Mutations in a minibinder against a bacterial regulatory protein

The binder covered a surface of its target, a bacterial regulatory protein, made up of strand residues, neighbouring helices and a loop near the end of the chain. Nonpolar side chains lay there alongside several acidic ones. All structures and outcomes here came from computational prediction, and none was measured in a laboratory.

Target sequence, possibly one domain of the protein: MMISIGYRNYLLAERIVAIVSPETRPTRNLIAGAKERGMLVDATMGKKTKSVIVTNSNHVVLSANSADTIVHRIEMSGEKIRVDEEN

Starting binder, 82 residues: MKTKEEVVNLIAEELKENGFEEVAKVLKEAFEEAKKKKKAKVEVNLRMLSKLSGKKLSELVSLVRGAGFSLSSYGILKISSQ

Predicted starting complex, target first:
Amino acid sequence: MMISIGYRNYLLAERIVAIVSPETRPTRNLIAGAKERGMLVDATMGKKTKSVIVTNSNHVVLSANSADTIVHRIEMSGEKIRVDEEN
Amino acid sequence: MKTKEEVVNLIAEELKENGFEEVAKVLKEAFEEAKKKKKAKVEVNLRMLSKLSGKKLSELVSLVRGAGFSLSSYGILKISSQ
């Protein structure tokens, strides 16, 4: 299931591990490491980075959309979780 | 019943063991910043964590809800100052 991450850039929601804030030192380290490995994808089109997306392939994607916006798009297009076991 | 800190530590360990140690560090830092009411946010996809770890999604959901965390309808766990 493809979701927009801005500027005609799309990502499969099922490949997302985490979406993190761009402003912390551990996040800056995460970005630097991905850049060094050649696995950094800049999807901001030159706008301010508002979120950092980590995929299951260990790519790091910079987005100008907030984490809340991306999560909202995931929810609009995805199947809802079920309470397993019908506790 | 596990505390929020215990749950964050368990999730961070699963991330670390499955090749996402830097994400685990970000998660733990975001939790510490949230305790200090600083703006830090991490969203973790529990569907993906279930796939990576081999744990049932229902088990992960019960764990995080039992500790009082917010969870999206898709299964995205939010760690933030609110």

Each mutant was made from, and compared with, the template, meaning the best design up to that point. Residues belong to the binder unless marked as the target's.

1. Leu57Phe was predicted to leave binding about the same. In the binder's fourth helix, the ring rested against target Ile81, which leucine had only grazed. The hydrogen bond from Ser72 to target Glu75 disappeared, and the added nonpolar contact brought no net advantage.

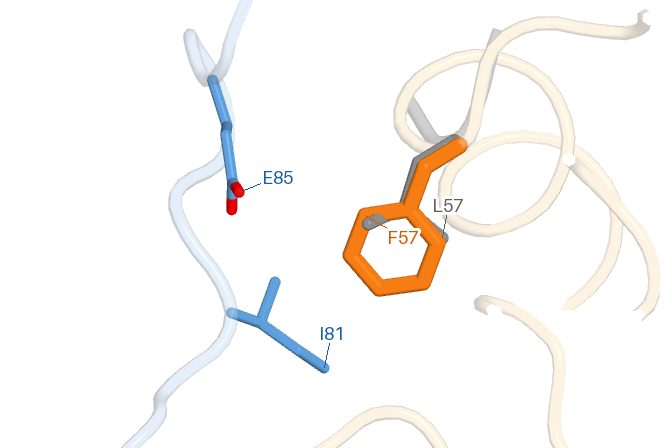
Leu57Phe near target Ile81 and Glu85, with the old side chain in gray, the new one in orange and target residues in blue. Throughout, dashed lines are the polar contacts of just the one model drawn; the text counts only contacts that most of the models share.

2. Ser72Tyr made no appreciable difference to expected affinity. This loop position gave up its hydrogen bond to target Glu75 and instead laid a ring against target Val71 and Glu75, perhaps an even trade. Glu43 also lost its packing against target Ile19.

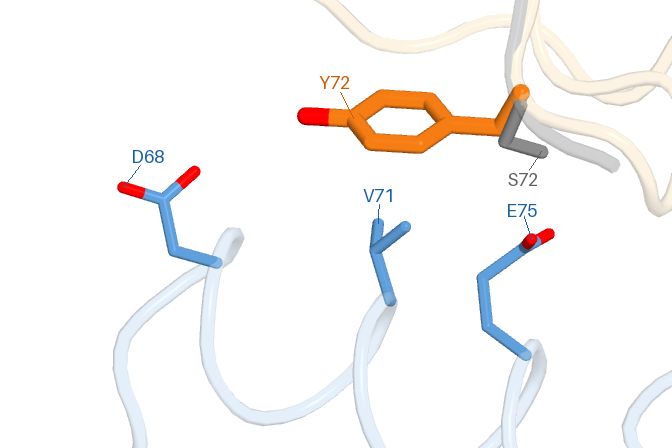
Ser72Tyr with target Asp68, Val71 and Glu75.

3. With Ser58Pro, predicted binding held steady. Serine, in the fourth helix, had hydrogen-bonded to target Asp84. Proline has no hydroxyl and lay against target Val83 instead, suggesting that the bond was dispensable.

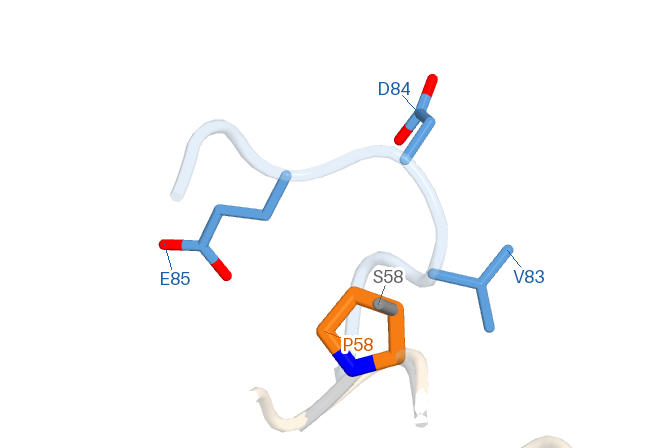
Ser58Pro beside target Val83, Asp84 and Glu85.

4. Lys25Tyr brought neither a predicted gain nor a loss. From the second helix, tyrosine settled onto target Pro26, which lysine had scarcely reached. Aromatic rings often pair well with proline, but this contact apparently added little.

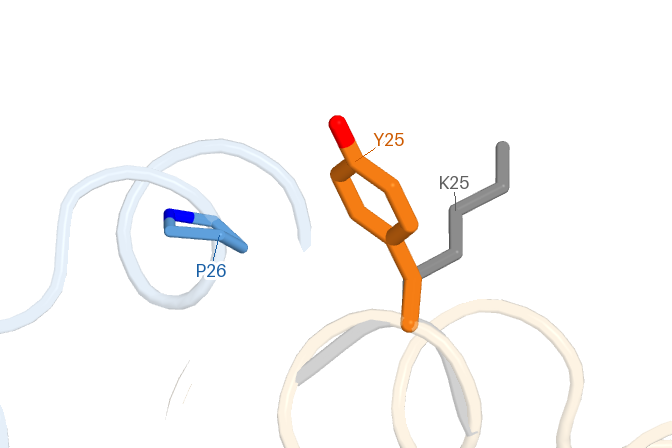
Lys25Tyr and target Pro26.

5. Phe20Asp/Arg65Tyr/Tyr74Phe was predicted to diminish binding sharply. The loop residue Phe20 had nestled against target Val17, Val54, Asn56 and Asn58, whereas aspartate only brushed the valines. Position 65, in the fourth helix, lost its faint contact with target Ile81 and Val83, while Phe74 kept target Ile74 and added Glu75. Replacing a large ring with a charge on a nonpolar patch was the likeliest cause, though it was not tested alone.

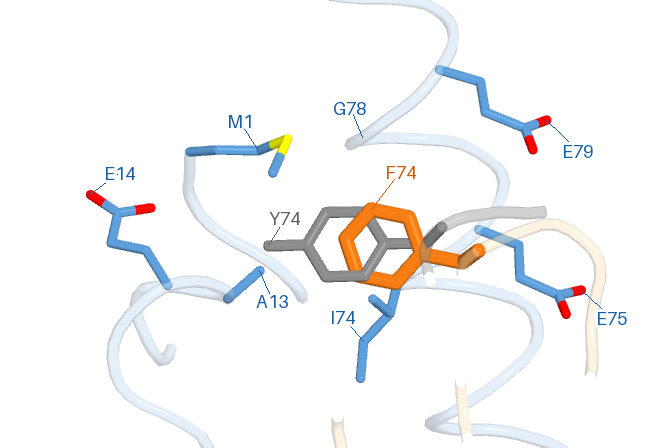
Tyr74Phe among target residues including Glu14, Ile74, Glu75 and Glu79.

6. Expected affinity was essentially unchanged by Glu22Asp/Ser58Pro/Ser72Asp. Asp22, in the second helix, still met target Leu30. Pro58 made no lasting contact, Asp72 put a negative charge near target Glu75, and Arg47 lost its hydrogen bond to the backbone of target Lys80. The interface seemed to tolerate these polar setbacks.

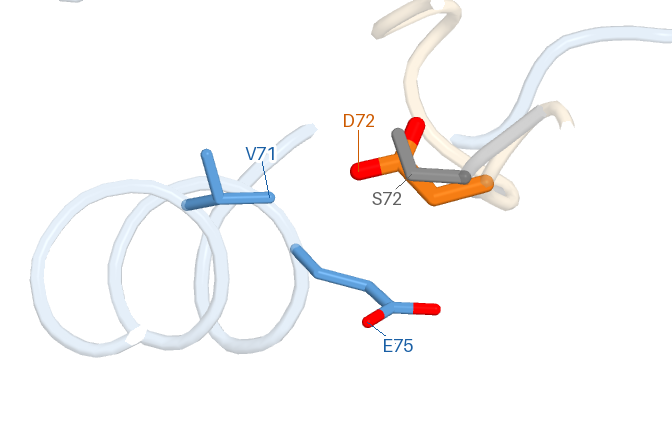
Ser72Asp next to target Val71 and Glu75.

7. Glu43Asp had a neutral predicted effect on binding. This residue in the first strand kept its backbone hydrogen bond to target Ile19 and its contact with target Val71, but no longer packed against Ile19. Either acid left a negative charge close to target Asp68.

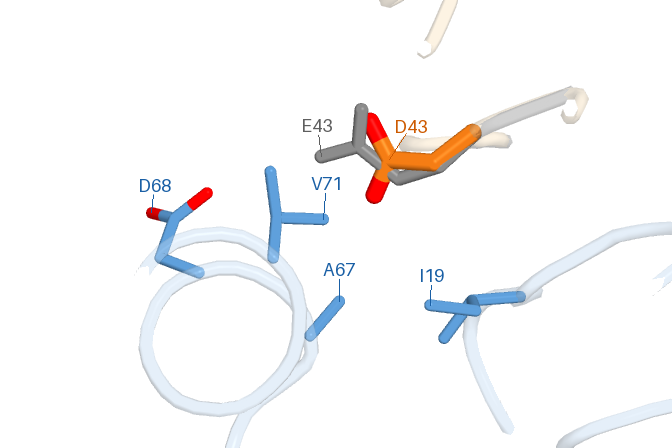
Glu43Asp with target Ile19, Ala67, Asp68 and Val71.

8. For Lys41Thr, no real shift in affinity was expected. The loop residue lost its salt bridge to target Asp68 but retained backbone pairing with target Ser21 and added a further hydrogen bond to it. The salt bridge appeared replaceable.

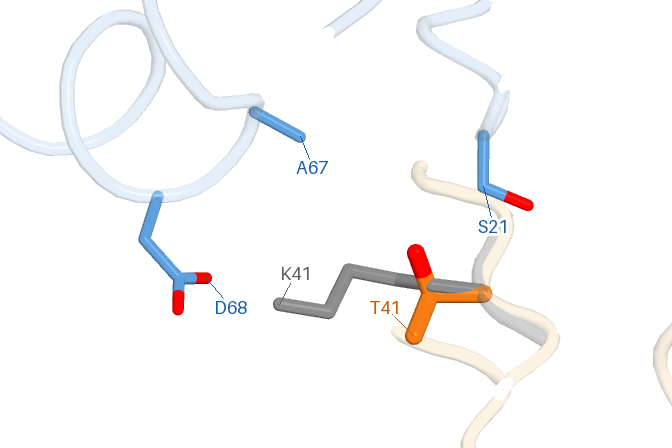
Lys41Thr near target Ser21, Ala67 and Asp68.

9. Val42Ala was predicted to boost binding, and the mutant became the template. Valine in the first strand had pressed against target Val20, while alanine only skimmed target Ile19 and Val20. Reduced contact does not explain the gain, although a smaller side chain may have let the neighbouring backbone sit more comfortably.

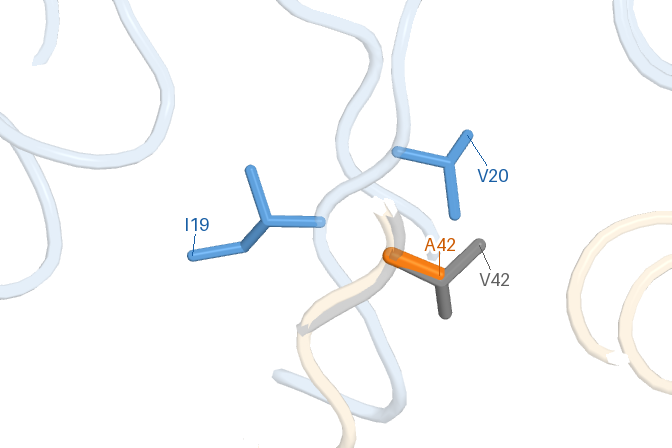
Val42Ala facing target Ile19 and Val20.

10. A large predicted loss followed Asn45Arg/Arg47Asn/Lys78Glu. Arg45, in the first strand, kept backbone pairing with target Val17 but moved its other hydrogen bond from target Ile16 to Ala13. In the third helix, Asn47 lost arginine's hold on target Lys80 and Ile81. In the second strand, Glu78 replaced a salt bridge to target Asp68 with a like charge. Lost contact and repulsion plausibly both contributed, despite some new contacts elsewhere.

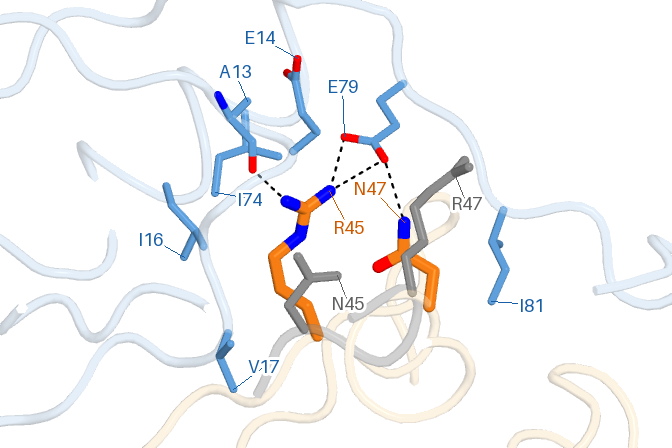
Asn45Arg and Arg47Asn among target residues including Ala13, Ile16, Val17 and Ile81.

11. Asn45Glu left expected affinity where it was. The hydrogen bond to the backbone of target Ile16 vanished, while main-chain pairing with target Val17 survived. The asparagine side chain therefore seemed inessential, though a new bond from Gly19 to target Asn58 may have compensated.

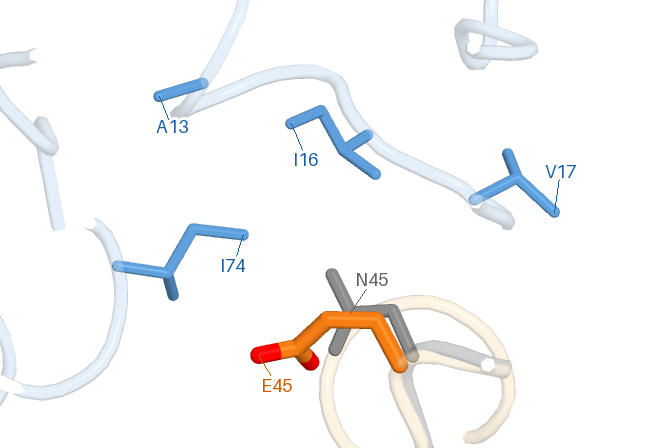
Asn45Glu with target Ala13, Ile16, Val17 and Ile74.

12. Asn45His/Leu71Ser/Lys78Arg was expected to reduce affinity. His45 stayed paired with target Val17 but leaned on target Ile16 instead of hydrogen-bonding to it. Ser71, in a loop, lost leucine's light contact with target Ile81, and Arg78, though still positive, did not keep the salt bridge to target Asp68. Arg47 also released target Lys80. No single mutation could be blamed.

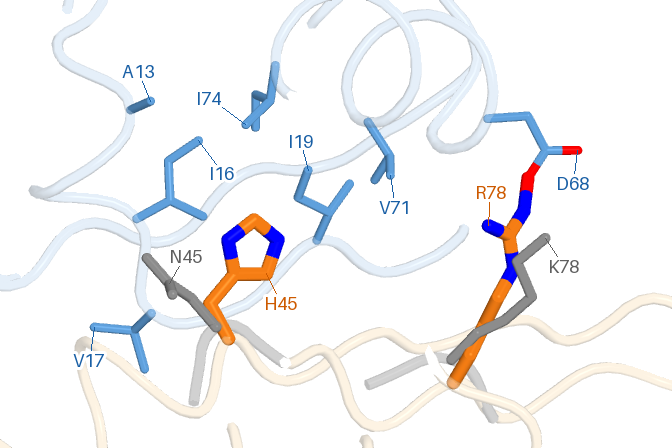
Asn45His and Lys78Arg near target residues including Ile16, Val17, Asp68 and Val71.

13. Lys25Glu was predicted to have little effect on binding. Both side chains made only glancing contact with target Pro26, so their charge probably mattered little. A salt bridge appeared between Glu22 and target Arg37 without improving the outcome.

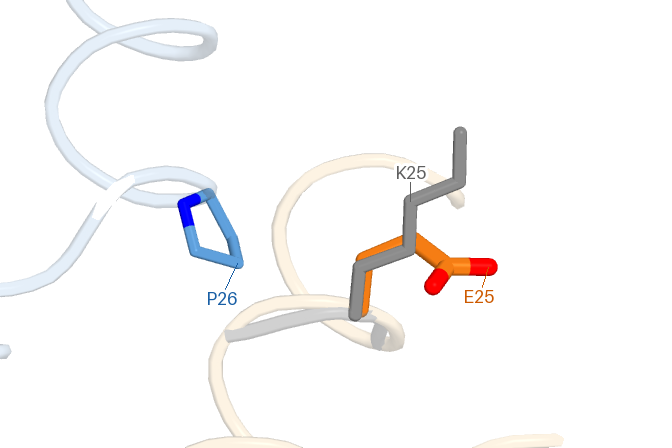
Lys25Glu beside target Pro26.

14. Glu22Phe/Ser72Ala/Ile76Thr was expected to reduce affinity greatly. Phe22 met target Leu30 as glutamate had, and Ala72 hardly reached target Val71 and Glu75. Ile76, in the second strand, had covered target Val71 and Ile74, but the smaller, more polar threonine made no lasting contact. Arg47 again released target Lys80. Since position 72 had tolerated other changes, the lost nonpolar packing at 76 was a reasonable, unproven suspect.

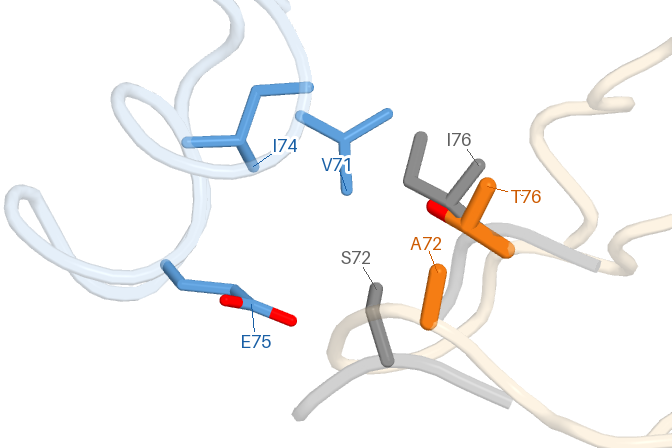
Ser72Ala and Ile76Thr with target Val71, Ile74 and Glu75.

15. Val26Leu produced a predicted loss. In the second helix, leucine kept valine's contacts with target Val20, Pro26 and Thr27 and also reached target Leu30. However, Glu29 left target Thr24, Tyr74 left target Glu79, and Lys41 lost a hydrogen bond to target Ser21. The extra bulk may have nudged the binder out of position.

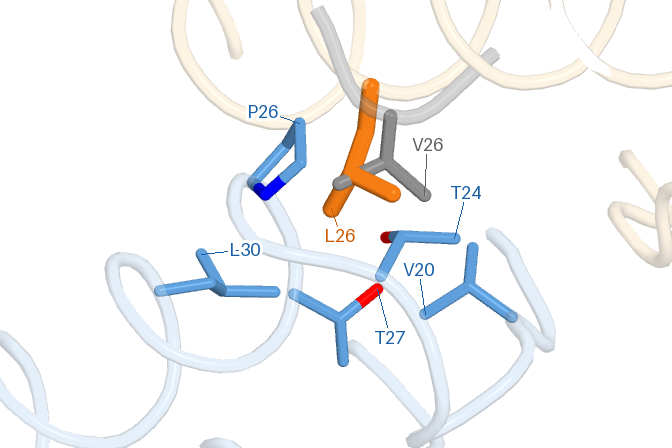
Val26Leu against target Val20, Thr24, Pro26, Thr27 and Leu30.

16. Gly19His/Ser72Trp/Ile76Asp was predicted to diminish binding. His19, in a loop, stayed at the fringe of target Asn58, and Trp72 shifted contact from target Glu75 to Val71. Asp76 lost target Ile74 and scarcely met Val71, while Arg47 lost its bond to target Lys80. This again suggested that position 76 needed a nonpolar side chain, though the mutation was not isolated.

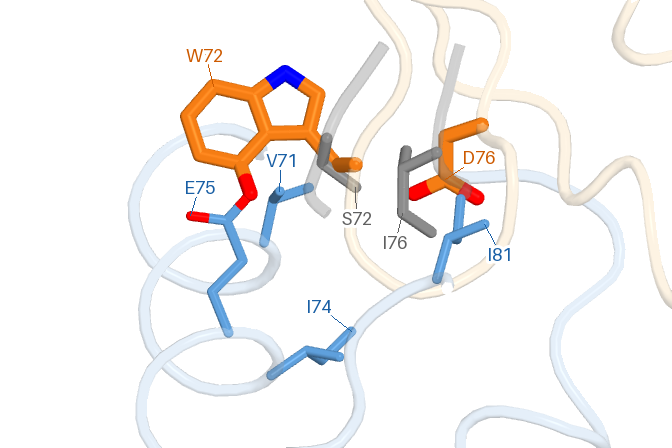
Ser72Trp and Ile76Asp near target Val71, Ile74, Glu75 and Ile81.

17. Glu43Phe/Ser72Thr/Leu77Ala was expected to enhance affinity and was carried forward as the template. Phe43 preserved the backbone bond to target Ile19, lay against target Ala67 and Val71, and removed the like charge near target Asp68. Thr72 made only faint contact, and position 77, in the second strand, had no stable target contact before or after. Leu52 and Leu57 gained packing on target Val17 and Ile81, respectively, while Lys78 lost its salt bridge. The ring offered the most plausible explanation, but the gain belonged to the combination.

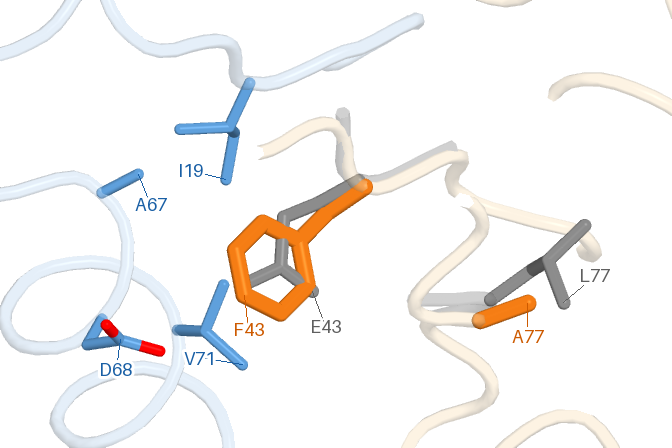
Glu43Phe and Leu77Ala with target Ile19, Ala67, Asp68 and Val71.

18. Predicted binding barely moved with Lys56Glu. The loop lysine had just grazed target Glu86 and Asn87, and glutamate made no lasting contact. A position so peripheral apparently accepted either charge.

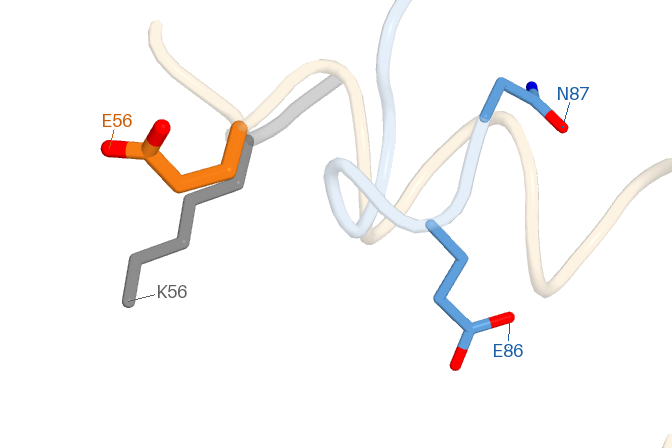
Lys56Glu near target Glu86 and Asn87.

19. Lys25Glu, made on the new template, again left expected affinity unaltered. Contact with target Pro26 remained slight, and the salt bridge from Glu22 to target Arg37 reappeared with no evident benefit.

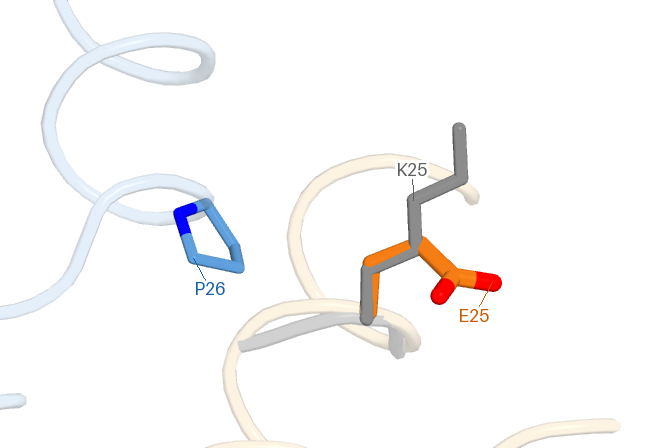
Lys25Glu and target Pro26.

The best design was mutant 17, carrying Val42Ala/Glu43Phe/Ser72Thr/Leu77Ala. It was predicted to bind better than the starting binder, and its interface was modelled with confidence.

Final binder: MKTKEEVVNLIAEELKENGFEEVAKVLKEAFEEAKKKKKAKAFVNLRMLSKLSGKKLSELVSLVRGAGFSLTSYGIAKISSQ

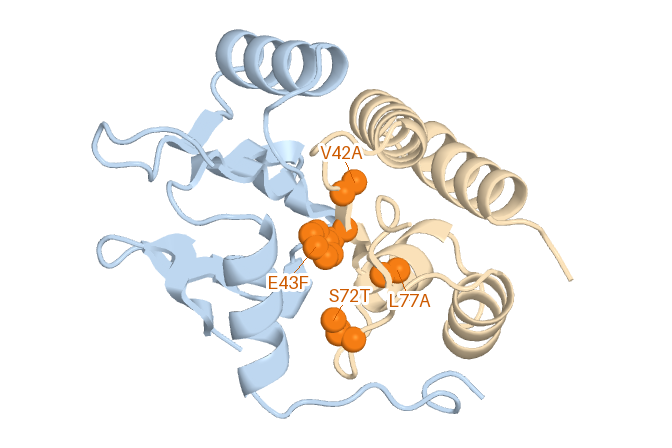
The final complex, with the target in pale blue, the binder in pale orange and side chains that differ from the start as orange spheres.

The predictions favored a binder that paired its backbone with the target and covered the nonpolar patches on either side. Positions 41, 43 and 45 bonded through their main chain to target Ser21, Ile19 and Val17, respectively, and kept that pairing through every substitution tried there. Between them, alanine was preferred to valine at 42.

On one side, the favored design placed aromatic Phe20 on target Val17 and Val54, Met48 on target Ile16 and Val17, and compact Val26 on target Val20 and Pro26. On the other, Phe43 and Ile76 covered target Ala67, Val71 and Ile74, while the long Arg47 reached target Glu79, Lys80 and Ile81. Support for Phe20, Phe43, Arg47 and Ile76 came from combined mutants, and Met48 was never varied.

The predictions argued against leucine at 26 and, less directly, against an acid at 20, small polar residues at 47 or 76, and acids facing target Asp68. Positions 25, 56, 57, 58 and 72 tolerated change, and extra contact or a new salt bridge at the rim did not by itself bring a predicted gain.